# Mutants of a minibinder against enoyl-[acyl-carrier-protein] reductase

The target was enoyl-[acyl-carrier-protein] reductase from Euphyllophyta.

Target sequence: MSSAFRGVYPVRPPVPAVEGYEGVGEIYALGSSVRKLSVGDRVIPSPPTFGTWQTYIVKEEGLWHKVDKDVPLEYAATVTVNPLTALRMLEDFVKLKEGDAIVQNGATSLVGQCIIQLARIRGIRSINIIREGRLTQLGADAVFTEKQLEVKNVKELLAGVPELALGFNCVGGNTASLVLKFLRQGGTMVTYGGMAKKPVTVSTSSFIFKDLALRGFWLQKWMSSERAKECREMIDYLLGLVRDGKFRYEYVFLLSADMSKHTT

Starting binder sequence: MEVREVIVPVITPERDEEGRVVLRVERETVPLREDIVIVAIVVMVRGKYLERLGLTPEELRDLYRRYRRLLRELRRRLRR

This is the structural model for those sequences.
């Protein structure tokens, strides 16, 4: 048992390094002292700190969170990362209220889709920047491509929009600068990814005249403390929204763009 | 202390000699210690091993469907 906790492979790994912290399983067998779980229970890793790319996993009872079987398996398998990231970023940096607005880039991403819907549930408007194409109808208040923002005056776009205190960046580069242009004086941009692999660059005048805050968010760090109970309550909340038809996102079976990069 | 053993199927995706994606099944014996649970994973998300197989998106979706069906069938037969 203890060796299974050290971040090495599960006791019986049949293949290369076990990876991925997302997944859902069912209890197959229990030791005699297990009290809170039963055979057939649907469970997810909680916290999601160990690999799930394995047919069977042997771990202590306390590393599993039982979830409702009424929720589709794909949502149970994926709720612990992207939806949780979105929820935490909406709540942990700026206290928002109904009628407020946020701006984000990378809005077609799984986190981006979650932000749109969780913001709408809270009565918060969203301004969404995408590289190109269209955005799934999830309750976005505005959608702009990067190209549209090259020729548009952001101040004119903000006419009639409440002040934007919070923005999210998962791309970096120019679109991070676009997020900053939407923010009000004293606004905060939270960075949680860097898909363009370019640094975030901030003009000196933006610091002087807007007094902007740039923050980072790293879900694994957020979850490294004894927040297991809090995490499980949030997971149950998010899965409850799924069950009630109030929250949806593209399933994990559609792997990210990395699936298109397979070789041999 | 009582230590039971449980036989679990281990399912490994591979390409056969014709390049087709197949699922190989092996059985492992696991000592069922008092304080552990054995969890059968039903949905997996992202893995370098799967990427090394060079699966097309169609092959990946088909693999997941077959894996879930196979696991369910094996669980029913191998339980106990």
């Amino acid at each position: 048992m203890s060796s299974a906790f050290r971040g090495v492979y599960p006791v019986r790994p049949p293949v290369p390094a076990v990876e991925g912290y997302e997944g859902v399983g069912e209890i197959y067998a229990l030791g005699s002292s297990v009290r809170k779980l039963s055979v057939g229970d649907r469970v997810i890793p909680s916290p999601p700190t160990f690999g799930t790319w394995q047919t069977y996993i042997v771990k202590e009872e306390g590393l599993w969170h039982k979830v409702d079987k009424d929720v589709p398996l794909e949502y149970a398998a994926t709720v612990t990362v992207n939806p949780l990231t979105a929820l935490r970023m909406l709540e942990d940096f700026v206290k928002l209220k109904e009628g407020d607005a946020i701006v984000q880039n990378g809005a077609t991403s799984l986190v981006g889709q979650c932000i749109i819907q969780l913001a709408r549930i809270r009565g918060i408007r969203s301004i969404n920047i995408i590289r190109e194409g269209r955005l799934t109808q999830l309750g976005a208040d505005a959608v702009f491509t990067e190209k549209q923002l090259e020729v548009k005056n952001v101040k004119e776009l903000l006419a009639g929009v409440p002040e934007l205190a919070l923005g999210f960046n998962c791309v970096g580069g120019n679109t991070a600068s676009l997020v900053l242009k939407f923010l009000r004086q004293g606004g905060t941009m939270v960075t949680y990814g860097g898909m363009a692999k370019k640094p975030v660059t901030v003009s000196t005048s933006s610091f002087i005249f807007k007094d902007l805050a740039l923050r980072g968010f790293w879900l694994q760090k957020w979850m490294s403390s004894e927040r297991a109970k809090e995490c499980r309550e949030m997971i149950d909340y998010l899965l409850g929204l799924v069950r009630d038809g109030k929250f949806r996102y593209e399933y994990v079976f559609l792997l990210s763009a990395d699936m298109s990069k397979h070789t041999t | 202390m009582e230590v039971r053993e449980v036989i679990v199927p281990v399912i490994t995706p591979e390409r056969d000699e014709e390049g087709r994606v197949v699922l190989r099944v092996e059985r492992e014996t696991v000592p069922l210690r008092e304080d552990i649970v054995i969890v059968a994973i039903v949905v997996m998300v992202r893995g370098k091993y799967l990427e090394r197989l060079g699966l097309t998106p169609e092959e990946l979706r088909d693999l997941y469907r077959r894996y879930r069906r196979l696991l369910r069938e094996l669980r029913r037969r191998l339980r106990r």

All structures and changes in binding reported here were predicted by computation, not measured.

## 1. Glycine 54 to alanine

Carrying glycine 54 to alanine, the binder was predicted to attach less firmly. Its loop residue Gly54 had only grazed target Thr263, and the mutant could not be placed reliably on the target. The loop may need a backbone shape that glycine adopts more easily, though the contacts could not show this. The starting design remained the parent.

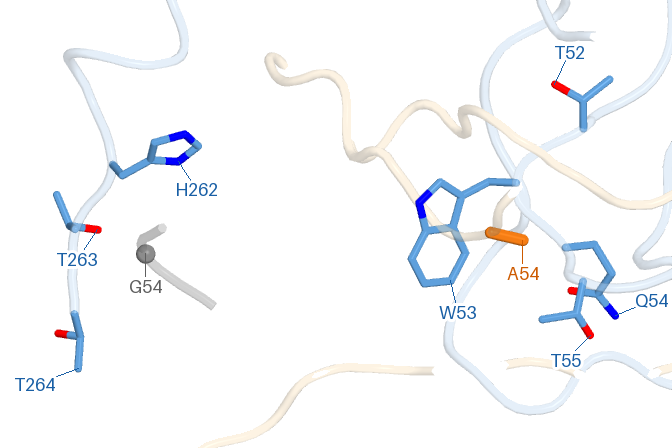
Glycine 54 (gray) to alanine (orange), with the mutant overlaid on the parent's pose near target Trp53, Thr55 and Thr263 (blue). Each close-up shows one of several predicted models, with close polar atoms joined by dashes; a bond that most other predictions lack is treated as absent in the text.

## 2. Valine 42 to leucine

Valine 42 to leucine was a predicted gain for binding. In the binder's third strand, Val42 had made a backbone hydrogen bond with target Val24 and rested against Gly25 and Glu26. Leu42 kept all this and also packed against Val24, suggesting that the longer hydrophobic side chain filled the site better. Binder Lys48 gained a backbone hydrogen bond to target Glu19. This mutant became the parent.

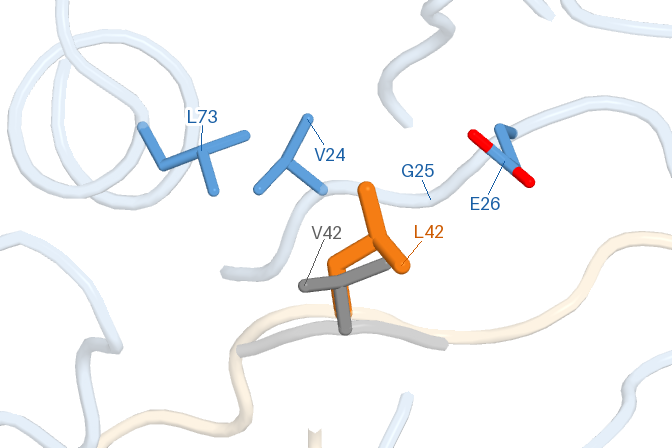
Valine 42 to leucine, with target Val24, Gly25, Glu26 and Leu73.

## 3. Glutamate 26 to aspartate and leucine 78 to valine

For glutamate 26 to aspartate with leucine 78 to valine, predicted binding was about unchanged from the parent. Shortening binder Glu26, in the second strand, removed a salt bridge with target Arg12, while position 78 in the second helix brushed target Tyr28 either way. Binder Lys48 and Leu50 also lost packing. The salt bridge appeared dispensable, but neither mutation was kept.

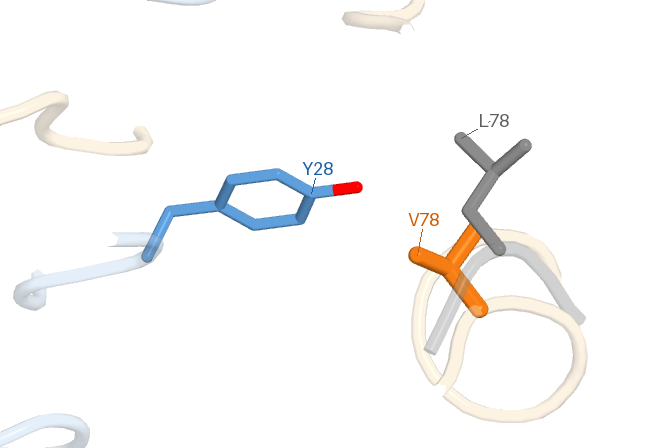
Leucine 78 to valine near target Tyr28, with the parent overlaid on the mutant's pose.

## 4. Leucine 42 to serine and leucine 50 to phenylalanine

The expected effect on affinity of leucine 42 to serine with leucine 50 to phenylalanine was detrimental. Binder Ser42 kept the backbone bond to target Val24 but traded packing against Val24, Gly25 and Glu26 for contact with Leu73. In the binder's first helix, Phe50 met target Trp53 as leucine had. The small, polar serine was the likelier cause, though it was not tested alone. Both mutations were dropped.

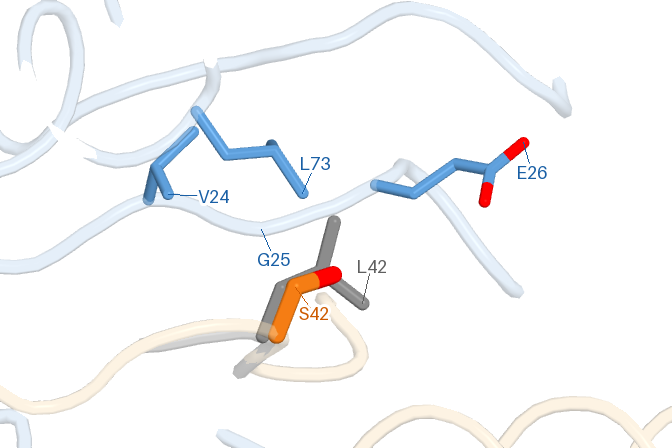
Leucine 42 to serine, with target Val24, Gly25, Glu26 and Leu73.

## 5. Leucine 63 to lysine and arginine 68 to methionine

With the parent as the baseline, leucine 63 to lysine plus arginine 68 to methionine lowered computed affinity. Both sat in the binder's second helix. Position 63 had no lasting target contact before or after, and position 68 went from grazing target Leu73 to grazing target Glu26. Binder Lys48 lost its bond to target Glu19, but the contacts explained little. A charge replacing Leu63 might have disturbed the binder's own fold. The parent was retained.

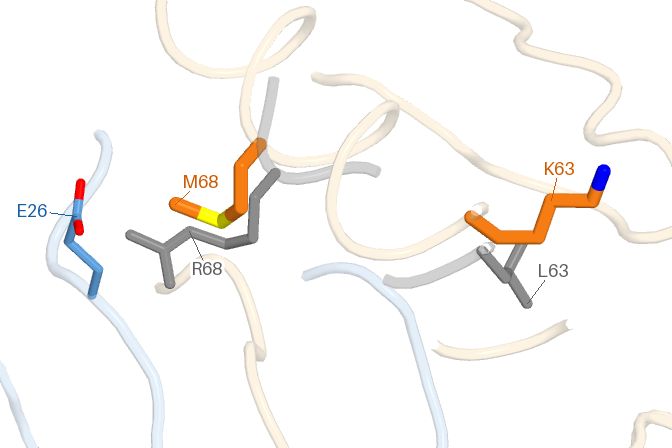
Arginine 68 to methionine and leucine 63 to lysine, with target Glu26 and the parent overlaid on the mutant's pose.

## 6. Arginine 68 to asparagine

Arginine 68 to asparagine seemed not to matter for predicted binding. The shorter side chain gave up a glancing contact with target Leu73. Binder Lys48 again lost its bond to target Glu19, so that bond probably did not explain the earlier outcomes. Arginine appeared unnecessary here, and the parent stayed as it was.

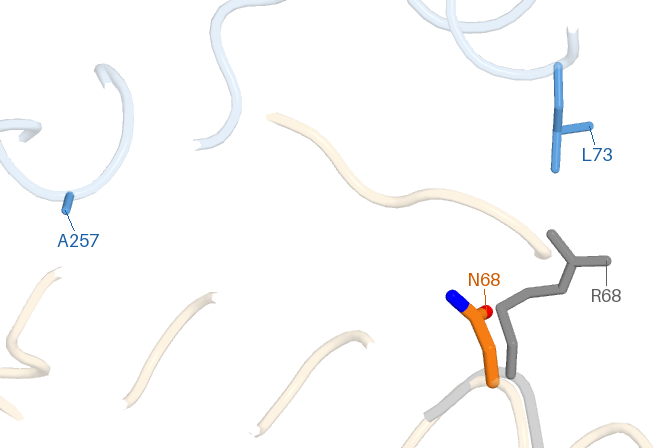
Arginine 68 to asparagine, with target Leu73 and Ala257.

## 7. Isoleucine 38 to methionine

With isoleucine 38 changed to methionine, the binder was expected to hold the target less firmly. Met38, in the third strand, kept the contacts with target Tyr28, Ala29 and Tyr56 and also reached Val58. However, binder Ile7 lost its backbone bond to target Tyr28, and binder Ile41 its packing against target Thr55. Beta-branched isoleucine may have braced the strand better than flexible methionine. Ile38 was retained.

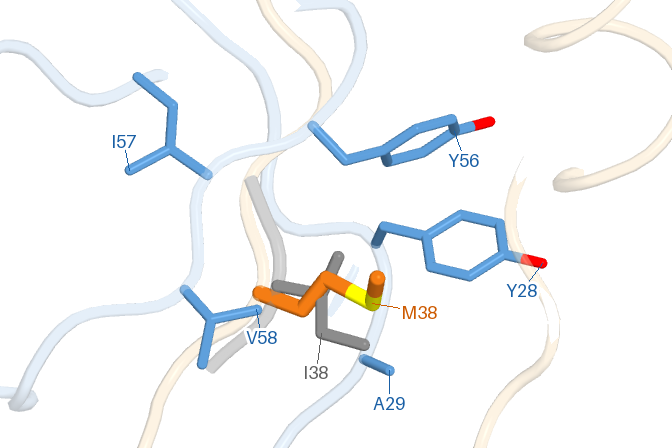
Isoleucine 38 to methionine, with target Tyr28, Ala29, Tyr56 and Val58.

## 8. Arginine 33 to alanine

Arginine 33 to alanine was modelled as roughly binding-neutral. Either residue, at the end of the binder's second strand, only skimmed target Gly31. The pose shifted, with binder Asp35 gaining a backbone bond to target Glu61 and binder Lys48 leaving target Glu19. The arginine side chain apparently contributed little. The mutation was not carried forward.

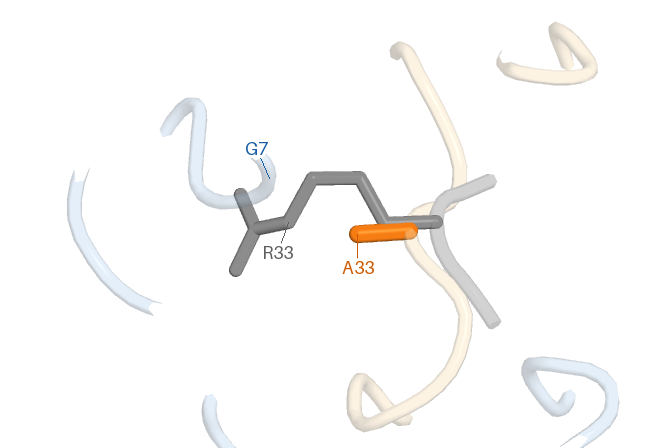
Arginine 33 to alanine, with target Gly7.

## 9. Tyrosine 67 to leucine

For tyrosine 67 to leucine, the prediction was binding about level with the parent. Tyr67, in the binder's second helix, had rested on target Thr55, whereas leucine only brushed Trp53 and Thr55. In the shifted pose, binder Asp35 bonded to target Glu61 and binder Val45 reached target Ala77, perhaps offsetting the lost packing. Tyr67 stayed.

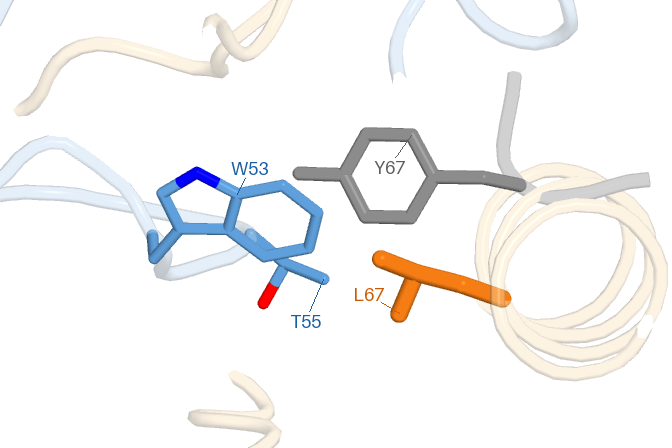
Tyrosine 67 to leucine, with target Trp53 and Thr55.

## 10. Isoleucine 36 to arginine and glycine 47 to serine

The computed effect on affinity of isoleucine 36 to arginine with glycine 47 to serine was beneficial. At the start of the third strand, binder Arg36 kept the backbone bond with target Gly31 and extended its packing from Val58 to Lys59 and Glu60. A long, positive side chain plausibly suited the surface near that glutamate.

Binder loop position 47 exchanged faint contacts with target Glu19 and Trp53 for a faint one with Leu254. The pose shifted, and binder Glu2 gained a hydrogen bond to target Ser32. Neither mutation could be credited alone, and both entered the new parent.

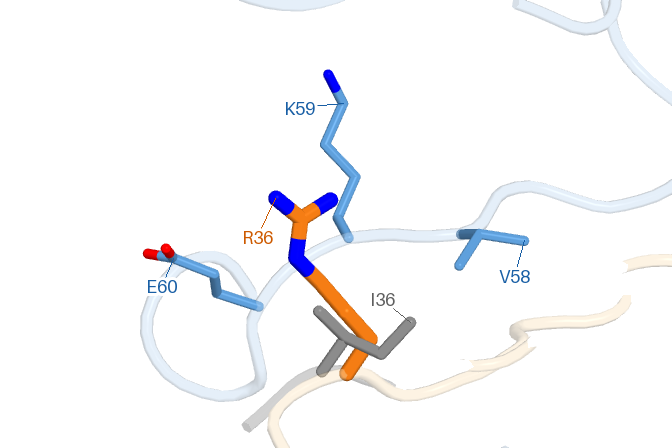
Isoleucine 36 to arginine, with target Val58, Lys59 and Glu60.

## 11. Glutamate 34 to aspartate and tyrosine 67 to phenylalanine

Relative to the parent, glutamate 34 to aspartate plus tyrosine 67 to phenylalanine lowered predicted affinity. Binder loop residue Asp34 kept the backbone bonds with target Ser32 and Ser33 and added a hydrogen bond to Ser33. Binder Phe67, lacking the hydroxyl, lost tyrosine's light contact with target Thr55 and Ser256, and binder Val45 left target Ala77. These losses may have outweighed the new bond, but either mutation could have been responsible. Neither was kept.

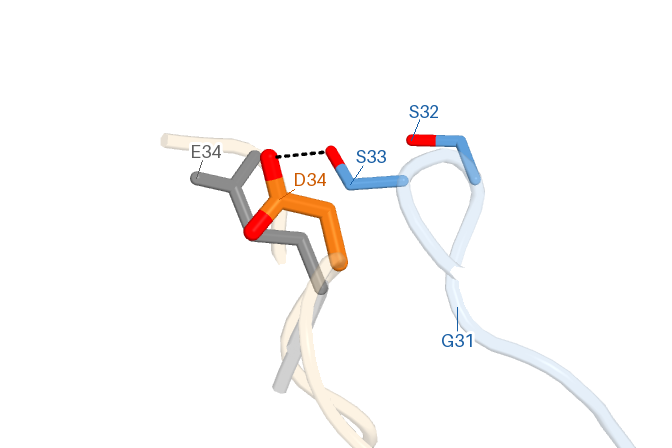
Glutamate 34 to aspartate, with target Gly31, Ser32 and Ser33.

## 12. Valine 43 to tyrosine

Valine 43 to tyrosine seemed to help modelled binding. In the third strand, Tyr43 kept the backbone bond with target Val24 and the contact with Ala77, but lost valine's packing against Val24, Leu73 and Phe253. The benefit may instead have come from the shifted pose, in which binder Ile11 made a backbone bond to target Trp53 and binder Pro13 settled against that same residue. This mutant became the parent.

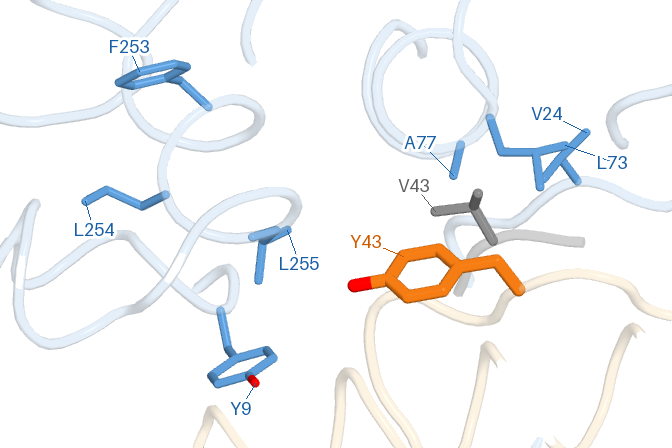
Valine 43 to tyrosine, with target Val24, Leu73, Ala77 and Phe253.

## 13. Proline 13 to asparagine

Carrying proline 13 to asparagine, the binder was predicted to attach far less firmly. Pro13, in the first strand, had lain against target Trp53, while asparagine found no stable partner. The pose moved, binder Ile11 lost its bond to target Trp53, and binder Val8 left target Tyr56. Proline's rigid, nonpolar ring probably suited the tryptophan much better than a polar amide did. Pro13 was retained.

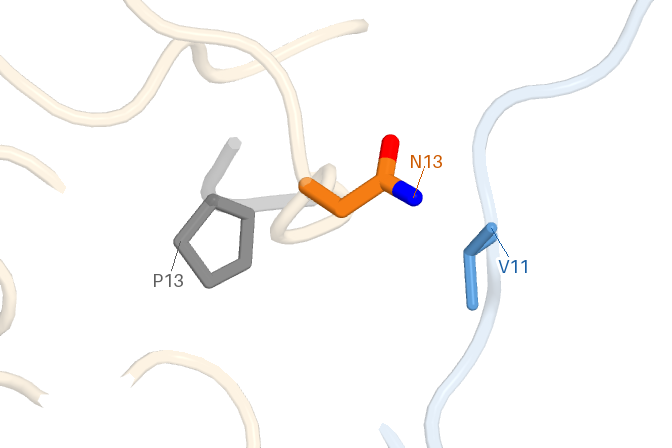
Proline 13 to asparagine, with target Val11 and the parent overlaid on the mutant's pose.

## 14. Arginine 75 to isoleucine

Arginine 75 to isoleucine was about neutral for computed binding. In the second helix, binder Arg75 had formed a salt bridge with target Glu26 and leaned on target Tyr28. Isoleucine kept only the packing, which suggested that nonpolar contact was enough here. The parent was left unchanged.

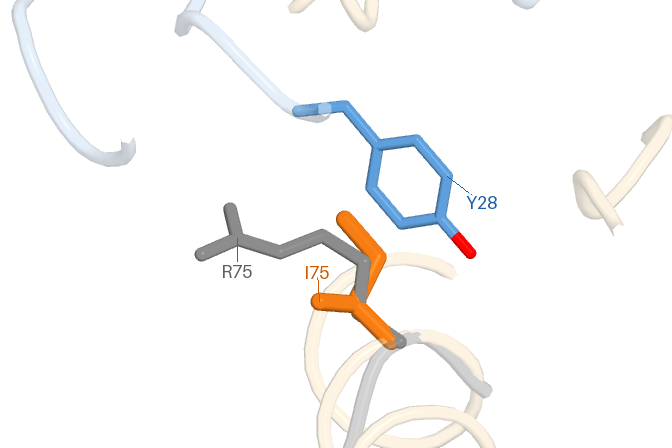
Arginine 75 to isoleucine near target Tyr28, with the parent overlaid on the mutant's pose.

## 15. Proline 9 to arginine

For proline 9 to arginine, predicted binding was greatly weakened relative to the parent. Binder Pro9, in the first strand, had packed against target Tyr28, whereas Arg9 lay against target Thr55 and bonded to its backbone. In the altered pose, binder Val6 moved from target Tyr28 to Tyr56, and binder Glu2 and Arg4 lost hydrogen bonds to target Ser32 and Leu30. The strand seemed to have slid into a less favorable position despite its new bonds. The mutation was dropped.

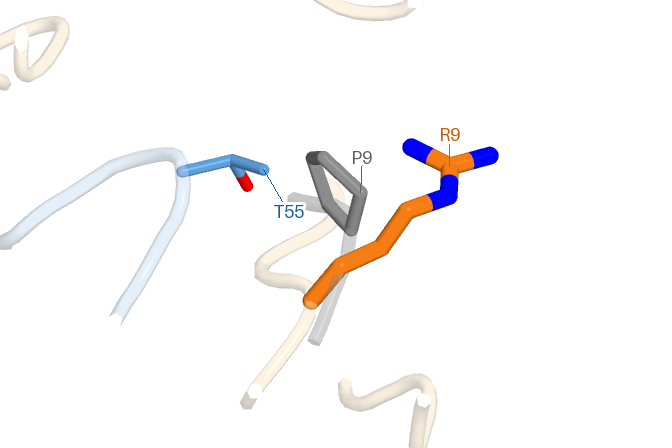
Proline 9 to arginine near target Thr55, with the parent overlaid on the mutant's pose.

## 16. Tyrosine 67 to serine

The expected effect on affinity of tyrosine 67 to serine was strongly detrimental. In this parent, Tyr67 packed against target Trp53 and Thr55, and serine held neither contact. Binder Val6 and Leu42 also lost packing against target Tyr28 and Val24, respectively. Since leucine had been tolerated in an earlier parent, the position probably needed hydrophobic bulk more than tyrosine itself. Tyr67 was retained.

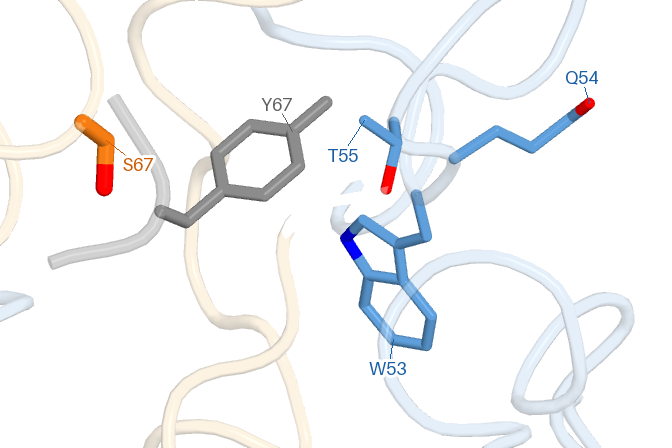
Tyrosine 67 to serine, with target Trp53, Gln54 and Thr55.

## The final design and what the predictions favored

The best design was mutant 12, with far better predicted binding than the start. It carried isoleucine 36 to arginine, valine 42 to leucine, valine 43 to tyrosine and glycine 47 to serine.

Final binder sequence: MEVREVIVPVITPERDEEGRVVLRVERETVPLREDRVIVAILYMVRSKYLERLGLTPEELRDLYRRYRRLLRELRRRLRR

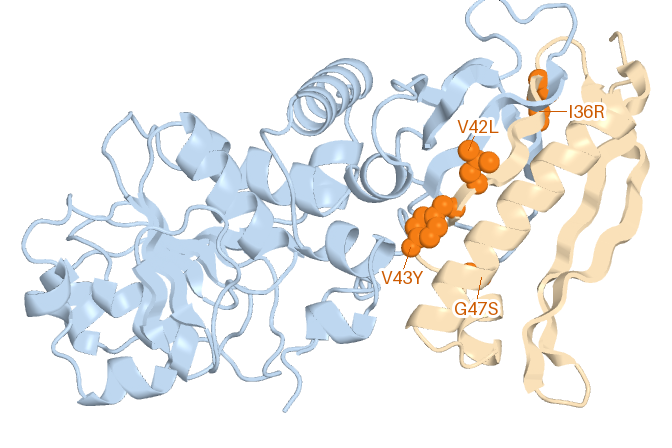
The final complex, with the target pale blue, the binder pale orange and the side chains that differ from the start as orange spheres.

The predictions favored an interface built around binder residues 36 to 43, a strand whose backbone bonded to target segments Val24 to Gly31 and Thr55 to Lys59. Along it, nonpolar Val37, Val39 and Ile41 packed against the target, isoleucine was preferred to methionine at 38, leucine to valine at 42, and tyrosine to valine at 43. Arg36 and Ser47 were favored as a pair.

Around that strand, the target's aromatic residues appeared to want nonpolar partners: binder Pro9 against target Tyr28, and binder Pro13 and a bulky residue at 67 against target Trp53.

The predictions argued most strongly against asparagine at binder position 13, arginine at 9 and serine at 67, and also against alanine in place of Gly54. Salt bridges from binder positions 26 and 75, and the arginines at 33 and 68, could be given up with little change in predicted binding.